The target was bacterial Endonuclease I, with the sequence: MALKQRKGTSKGRAKSRLPQRKRTHPTSKYRSKFEAGVATSLQQRNLPFSYEPIVLDYVIQAKYTPDLILGNGIVVELKGFFSAQDRRKMLCVKEQHPELDIRMCFQNAKDKISRAKKSITYGAWATRHGFIWSSGTIPSSWYD

The starting binder was a nanobody, numbered here sequentially along its chain: EVQLVESGGGLVQAGGSLRLSCVASGISVSTANLAWYRQPPGNERDWVATIEGDELDYADSVKGRFTVSRDNAKNTLYLQMNSLEPEDTATYYCWDFINNIWGQGTLVTVSS

A model of the two together, with the target as the first chain:
């Protein structure tokens, strides 16, 4: 496994104004006790600050190596376990390489993407996101 | 040769209903794995509904309003669309997502 140093860059500029502070709910607007403590300390010292006032985009470059390329050029990803990270990767690759015919072959497409009772299957997820897929094997029809 | 042919599109008022058909040849609708997709004008295709074996699956935006069914005698998949809204305006496609066969589409226009 090769580890590469990541360099995230944002080409966009921040486009949001600093927003007015949202109304405080009883459960606190801060994400942790530590953040709340820092904010309280600043407030008690009359030091001005803004909490989460803007959203900034950034990019992490990554590489994808297909499991197979079929003799007719079809790209196939073989998956036994299809993690959330795998799903994000496949969506990004499909969006950024629309010229590629990328298909999924699941060991068992009836497996669920999460442990939730109402979770959808790998196959259902693939269909929802426009992937051609099969379960167990690559069908001969992919070569037609 | 496998073919899918959609029909039943047209102009309908908001709140109205329409039934789309997808007639299959070269495959049997009773065992086929099929999905409905739609492409709003100037936009990408969006998933609408799937029938896979006995399982039905619907996009959140159409749940409760759209229903998929089969007529095996006519080798036809239906999409019953109720309570139509202007945002449902799109070209609707039937897709065999195992074999990558698309129909030519049928246009649905929902006027306000």
């Amino acid at each position: 496994m090769a580890l590469k140093q990541r360099k995230g860059t944002s080409k966009g500029r921040a486009k949001s104004r600093l927003p007015q502070r949202k109304r405080t709910h009883p459960t606190s607007k801060y994400r942790s006790k530590f953040e709340a403590g820092v904010a309280t300390s600043l407030q008690q010292r009359n030091l001005p600050f803004s909490y989460e006032p803007i959203v900034l985009d950034y990019v992490i470059q990554a590489k994808y190596t297909p499991d197979l390329i079929l003799g007719n050029g079809i790209v196939v990803e073989l998956k036994g376990f299809f993690s959330a990270q795998d799903r994000r990767k496949m969506l990004c690759v499909k969006e950024q390489h629309p010229e590629l015919d990328i298909r999924m072959c699941f060991q068992n497409a009836k497996d669920k993407i999460s442990r939730a009772k109402k979770s959808i299957t790998y196959g259902a997820w693939a269909t929802r996101h426009g992937f051609i897929w099969s379960s167990g094997t690559i069908p001969s029809s992919w070569y037609d | 040769e496998v073919q899918l042919v959609e029909s039943g599109g047209g102009l309908v008022q908001a709140g109205g209903s329409l039934r789309l058909s997808c007639v299959a040849s070269g495959i049997s609708v009773s065992t086929a794995n099929l999905a409905w997709y739609r492409q709003p004008p100037g936009n990408e295709r969006d998933w609408v509904a799937t029938i896979e074996g006995d399982e039905l699956d619907y996009a959140d935006s159409v749940k409760g309003r759209f229903t998929v069914s089969r007529d095996n005698a006519k080798n036809t998949l239906y999409l019953q669309m109720n309570s139509l809204e202007p945002e449902d305006t799109a070209t609707y496609y039937c897709w065999d997502f195992i074999n990558n066969i698309w129909g030519q589409g049928t246009l649905v226009t929902v006027s306000s």

Nothing was measured in the laboratory, and every structure and outcome below was a computational prediction.

Binding to the target under F97Y was predicted to be impaired. In the starting design, Phe97 of the binder's CDR3 rested against target Thr127 and Trp133, and its backbone formed a hydrogen bond with the backbone of Trp133. Tyrosine added only a hydroxyl group, yet the mutant could not be placed reliably on the target. The site may have had little room for a longer ring with a polar tip.

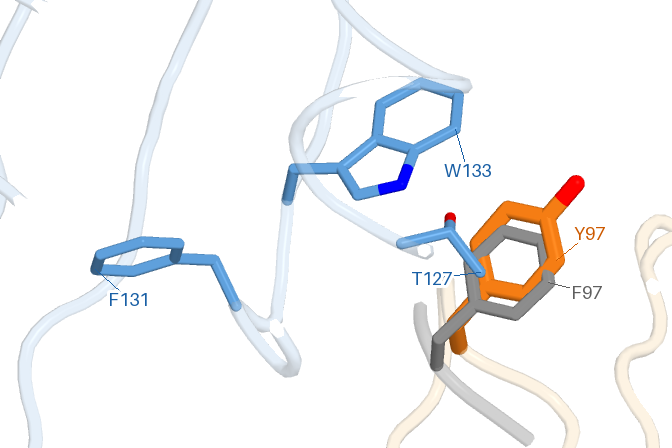
The F97Y mutation beside target Thr127, Phe131 and Trp133, with the old side chain in gray, the new one in orange and the target's residues in blue. The close-ups each come from a single predicted structure, whose polar contacts are dashed; some don't hold up in repeat predictions, and the text doesn't count them.

For T50S, the predicted binding outlook was positive. Thr50, in CDR2, had lain against Thr127 on a target helix, whereas the serine, smaller by a methyl group, only grazed it. No new contact accounted for the gain, although a smaller side chain may have let the surrounding surface settle more easily against the helix. This mutant became the running best.

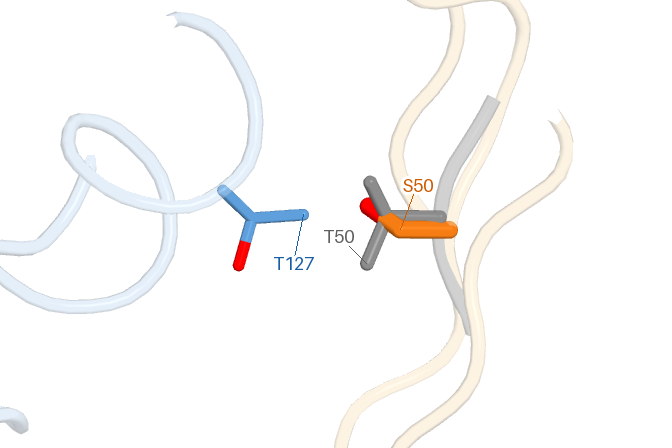
The T50S mutation beside target Thr127.

Against the target, the I98L mutant was predicted to perform far worse than the running best. Ile98 in CDR3 had packed against target Trp133 and made a backbone hydrogen bond to Trp142, but with leucine no dependable complex emerged. The two side chains are equal in size and similarly hydrophobic, so the loss suggested a requirement for shape, perhaps for isoleucine's branch close to the backbone.

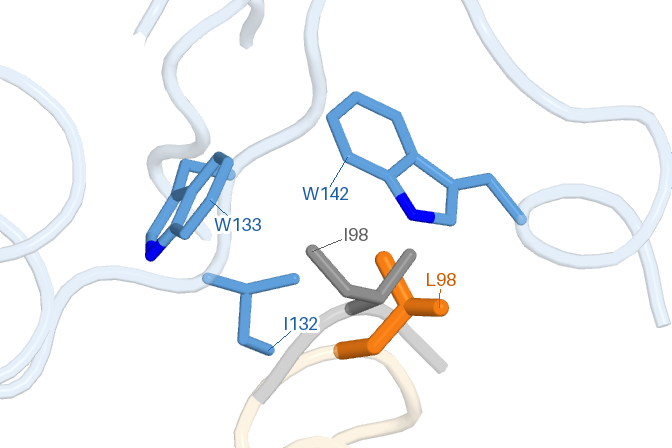
The I98L mutation with target Ile132, Trp133 and Trp142.

Carrying E52I and G53D, both in CDR2, the binder was improved in predicted binding relative to the running best. Glu52 had formed a salt bridge with target Lys110 and leaned on Trp133. Isoleucine gave up the salt bridge, kept the Trp133 contact and reached Ala124 on the helix. Asp53 brushed Lys110, where glycine had made no lasting contact, and elsewhere the binder's Trp95 lost its contact with target Phe131. The pair plausibly placed a hydrophobic side chain on a nonpolar patch while keeping a negative charge near the lysine, but neither mutation could be credited alone. Both were carried forward.

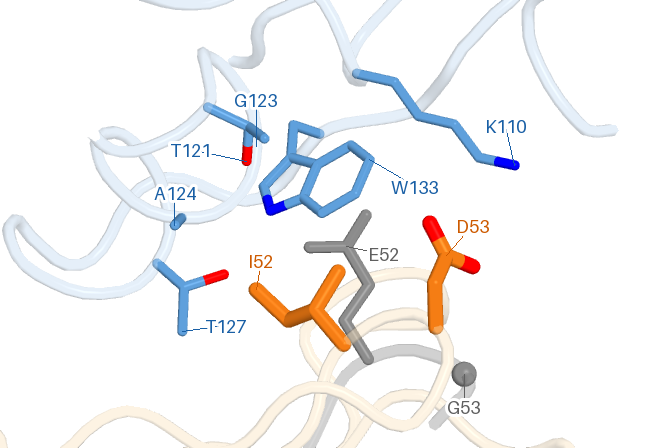
The E52I and G53D mutations with target Lys110, Ala124, Thr127 and Trp133.

Given S50F, computed binding to the target dropped sharply. Ser50 had made only glancing contact with target Thr127, and the phenylalanine mutant had no trustworthy placement. Together with the earlier gain on shrinking threonine to serine, this suggested that there was too little space beside the helix for an aromatic ring.

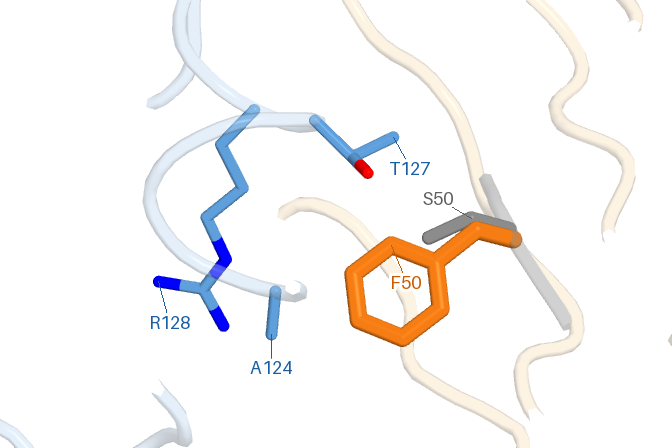
The S50F mutation with target Ala124, Thr127 and Arg128.

The complex formed by the target and the binder bearing I98S was predicted to be looser than with the running best. Serine lost isoleucine's packing against target Trp133 and its backbone hydrogen bond to Trp142, and merely skimmed Ser141 and Trp142. Its CDR3 neighbours suffered too, as the hydrogen bonds from Phe97 to target Trp133 and from Asn99 to target Ser141 disappeared. A new contact between binder Ile52 and target Thr127 did not compensate. Ile98 therefore appeared to help hold this stretch of the loop in position.

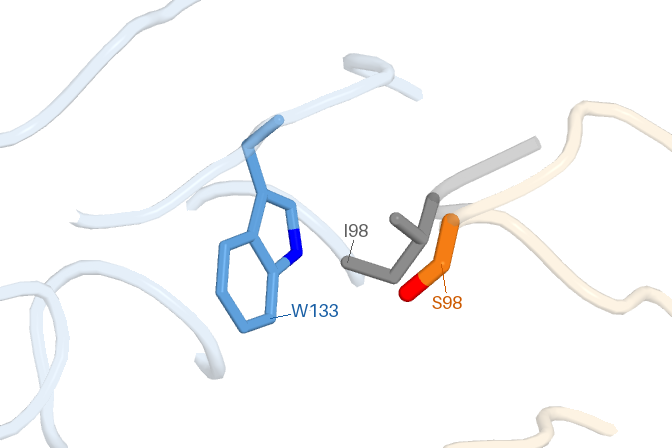
The I98S mutation beside target Trp133.

Under S50R, binding was predicted to be severely impaired. A long, positively charged side chain replaced a serine that had scarcely reached target Thr127, and no reliable binding mode was found. Crowding was a likely cause, as with phenylalanine, and repulsion from the nearby target Arg128 may have added to it.

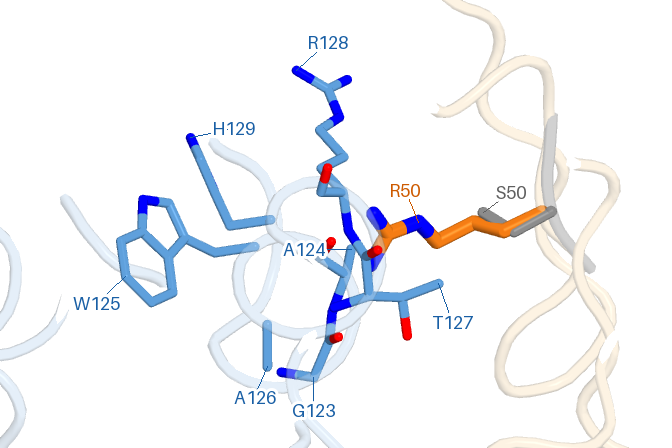
The S50R mutant laid onto the earlier design's pose, with target residues Gly123 to His129.

For S50D combined with N100Q, the computed outlook was strongly negative. In the running best, Ser50 lay lightly against target Thr127, and Asn100 in CDR3 rested on target Ile132. The double mutant could not be positioned with confidence, so its contacts offered no explanation. Burying a charge at position 50 could have been costly, as could lengthening the amide side chain at position 100, and the two effects could not be separated.

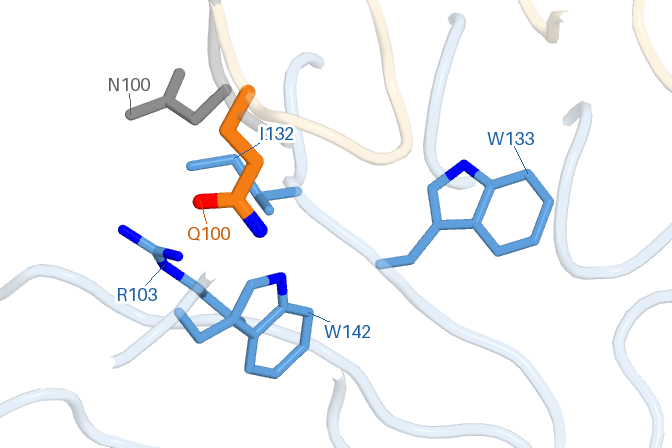
The N100Q mutation, with the mutant laid onto the earlier design's pose, beside target Arg103, Ile132, Trp133 and Trp142.

The F97N mutant was expected to perform worse against the target than the running best. Asparagine stayed in contact with target Trp133 and formed hydrogen bonds to it and to the backbone of Phe131, but it lacked phenylalanine's contact with Thr127 and its backbone pairing with Trp133. Further along CDR3, Ile98 lost its hold on target Trp133 and Trp142, and Asn99 its bond to Ser141. In CDR2, Ile52 and Asp53 gained packing against target Thr127 and Lys110, respectively. The new interactions apparently did not repay the disturbance to CDR3.

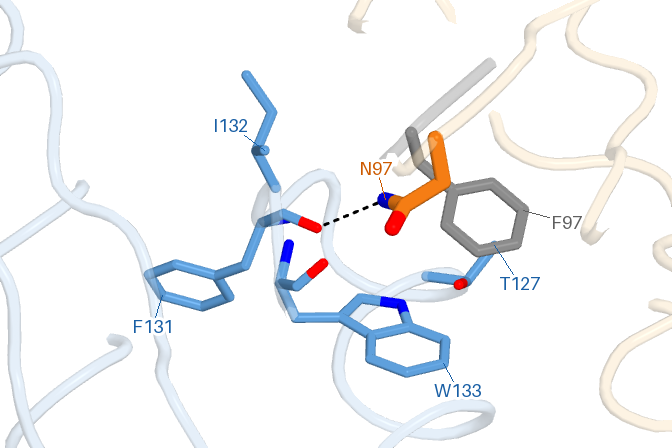
The F97N mutation with target Thr127, Phe131, Ile132 and Trp133.

Carrying F97P, the binder was greatly improved in predicted binding over the running best. Proline preserved phenylalanine's contacts with target Thr127 and Trp133, including the backbone hydrogen bond to Trp133, which proline can accept through its carbonyl despite having no amide hydrogen. Other loops gained contacts: Asn33 in CDR1 now met target Trp133, and Ile52 extended to target Gly123 and Thr127. The compact ring may have fixed CDR3 in a suitable conformation while allowing the neighbouring loops to approach. This mutant became the running best.

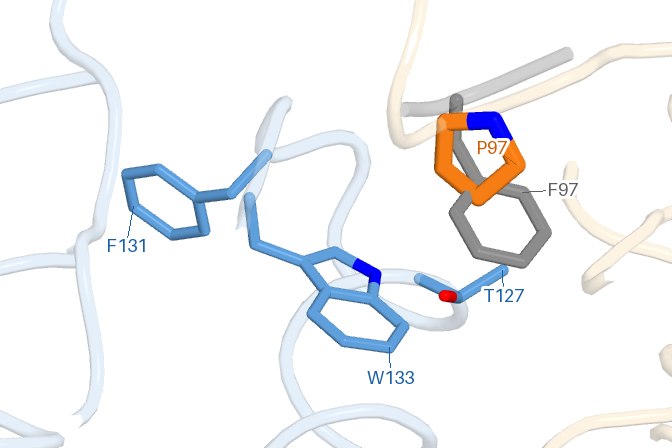
The F97P mutation with target Thr127, Phe131 and Trp133.

Given D57Y and W95L, modelled binding fell steeply. Asp57 in CDR2 had formed a salt bridge with target Arg128, which tyrosine exchanged for packing against Ile120 and Ala124. Trp95 in CDR3 had by this stage spread across target Thr127, Gly130, Phe131 and Ile132, whereas the smaller leucine made no persistent contact. The binder's framework residue Tyr37 also lost its hydrogen bond to the backbone of target Arg128, and Pro97 its packing against target Trp133. Removing either the charge pair or the broad indole surface could have been damaging, and the share of each remained unknown.

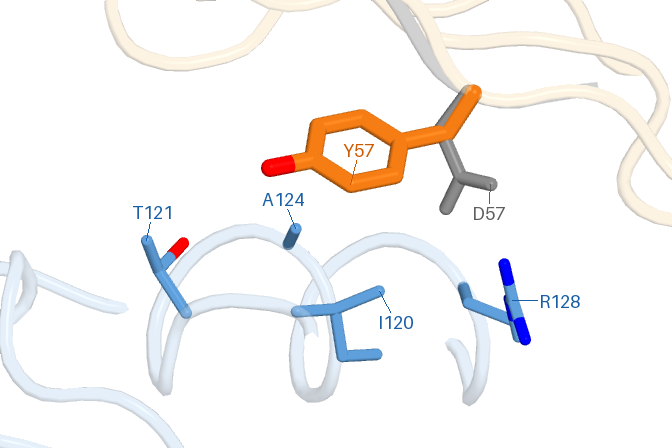
The D57Y mutation with target Ile120, Thr121, Ala124 and Arg128.

The complex with the binder bearing N33Y was predicted to be looser than that of the running best. Tyrosine at this CDR1 position lay against target Trp133, as asparagine had, while binder Ile52 lost its contact with target Gly123. The larger ring thus found no new partner and may have nudged CDR2 aside, although so small a change in contacts explained the result only in part.

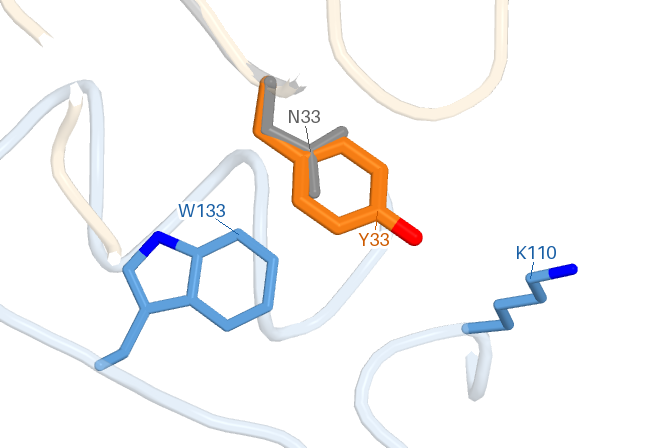
The N33Y mutation with target Lys110 and Trp133.

Binding under I52W was computed to be impaired. Ile52 had covered target Gly123, Ala124, Thr127 and Trp133. Tryptophan kept Gly123 and Trp133 but traded the helix residues Ala124 and Thr127 for Ala109 and Lys110. Binder Asn33 gained packing and a hydrogen bond with target Thr127, and the contact between binder Asp53 and target Lys110 became a salt bridge. That the mutant still fared worse suggested that a close aliphatic fit against the helix mattered more than the added polar interactions.

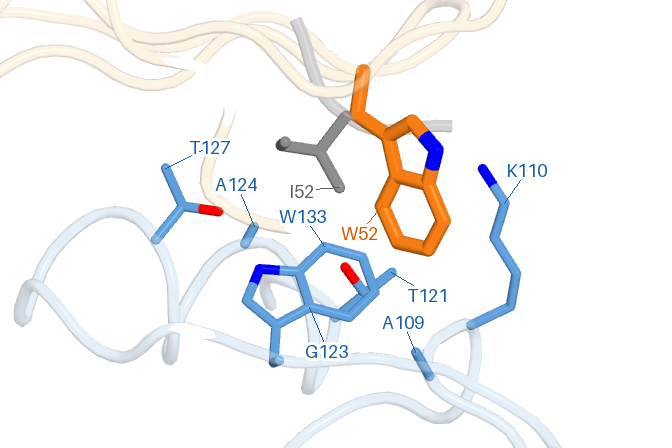
The I52W mutation with target Ala109, Lys110, Gly123, Ala124, Thr127 and Trp133.

For I52E with D53G, which restored the starting residues at both positions, the predicted outlook was negative. Glutamate did not recover its original salt bridge with target Lys110. It instead packed against and hydrogen-bonded to Thr121 and bonded to the backbone of Ala124, giving up isoleucine's nonpolar contacts with the helix and Trp133. Glycine lost the contact that Asp53 had made with Lys110. The isoleucine and aspartate pair was thus favored whether the binder had phenylalanine or proline at position 97.

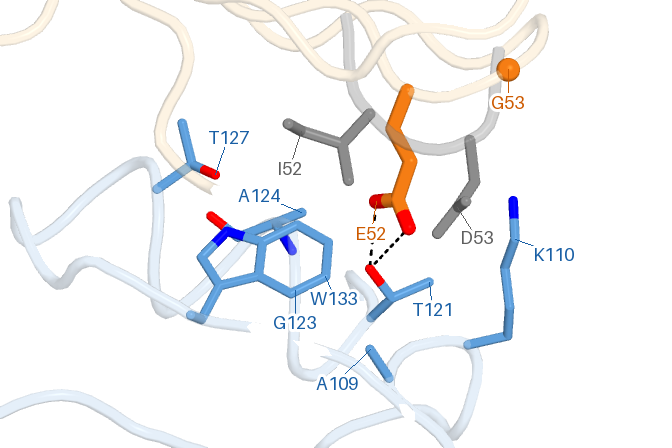
The I52E and D53G mutations with target Lys110, Thr121, Gly123, Ala124, Thr127 and Trp133.

Against the target, the I52R mutant was predicted to perform far worse than the running best. Isoleucine's packing against target Gly123, Ala124, Thr127 and Trp133 gave way to faint contact with Lys110 and Thr121, and binder Asp53 no longer rested on Lys110. Arginine probably left the nonpolar patch uncovered while bringing a positive charge close to the lysine. Because position 53 was unchanged, this mutant supported the view that isoleucine mattered in itself.

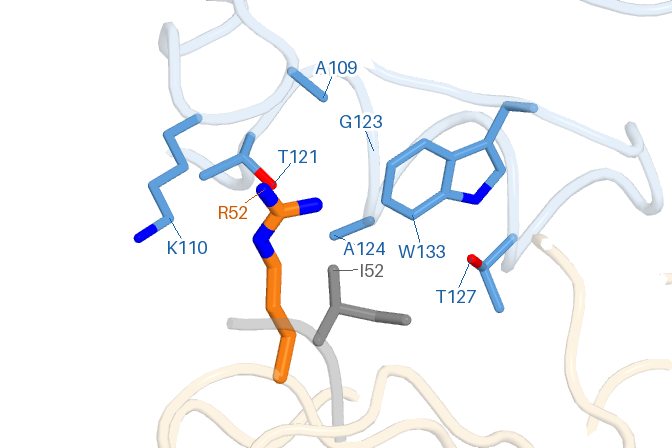
The I52R mutation with target Lys110, Thr121, Gly123, Ala124, Thr127 and Trp133.

Carrying P97V, the binder was impaired in predicted binding relative to the running best. Valine still lay against target Thr127 and Trp133, but the backbone hydrogen bond to Trp133 was absent. A small hydrophobic side chain was therefore not enough to match proline. Since phenylalanine had also supported that bond, proline's advantage probably lay in combining compactness with a suitable backbone geometry.

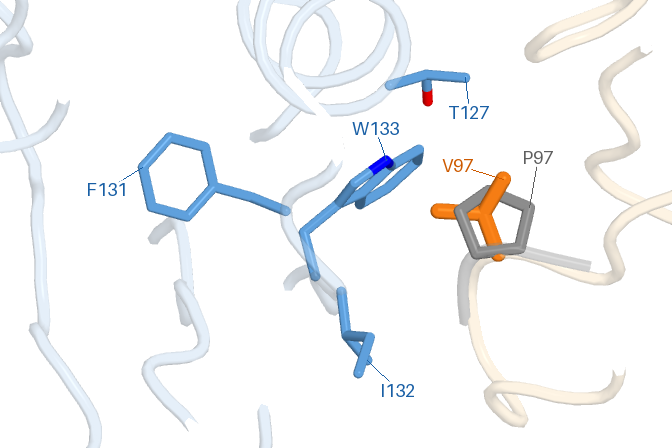
The P97V mutation with target Thr127, Phe131, Ile132 and Trp133.

The best design overall carried T50S, E52I, G53D and F97P. Its interface was modelled with confidence, and it was predicted to bind far better than the starting nanobody. Its sequence was: EVQLVESGGGLVQAGGSLRLSCVASGISVSTANLAWYRQPPGNERDWVASIIDDELDYADSVKGRFTVSRDNAKNTLYLQMNSLEPEDTATYYCWDPINNIWGQGTLVTVSS

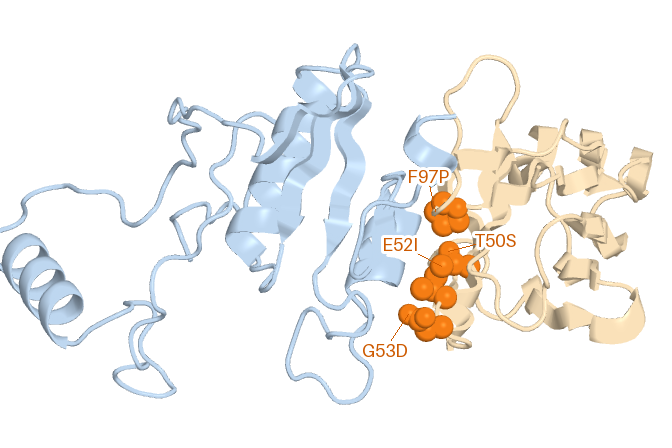
The whole final complex, with the target in pale blue, the binder in pale orange and the side chains introduced by T50S, E52I, G53D and F97P as orange spheres.

Taken together, the predictions favored a binder that covered the target's helical face from Gly123 to Arg128 and paired with the strand at Trp133. In the binder's CDR3, they favored a compact, rigid proline at position 97 and an isoleucine at position 98, both against target Trp133. These were flanked by the broad ring of Trp95, by Asn99 bonded to target Ser141 and by Asn100 against target Ile132. In CDR2, they favored a small, neutral serine at position 50 and an aliphatic isoleucine at position 52, accompanied by Asp53 beside target Lys110. Binder Asp57 supplied the salt bridge to target Arg128, while in the framework Trp47 lay against that arginine and Tyr37 bonded to the nearby target backbone. The evidence was weaker for binder positions 53, 57, 95 and 100, which were changed only in pairs, and rested on contacts alone for positions 37, 47 and 99. The predictions disfavored bulk or positive charge at position 50, charged or very large residues at 52, tyrosine at 33, tyrosine, asparagine or valine at 97, and serine or even leucine at 98. In general, they favored a close nonpolar fit and intact CDR3 backbone hydrogen bonds over new polar contacts gained at their expense.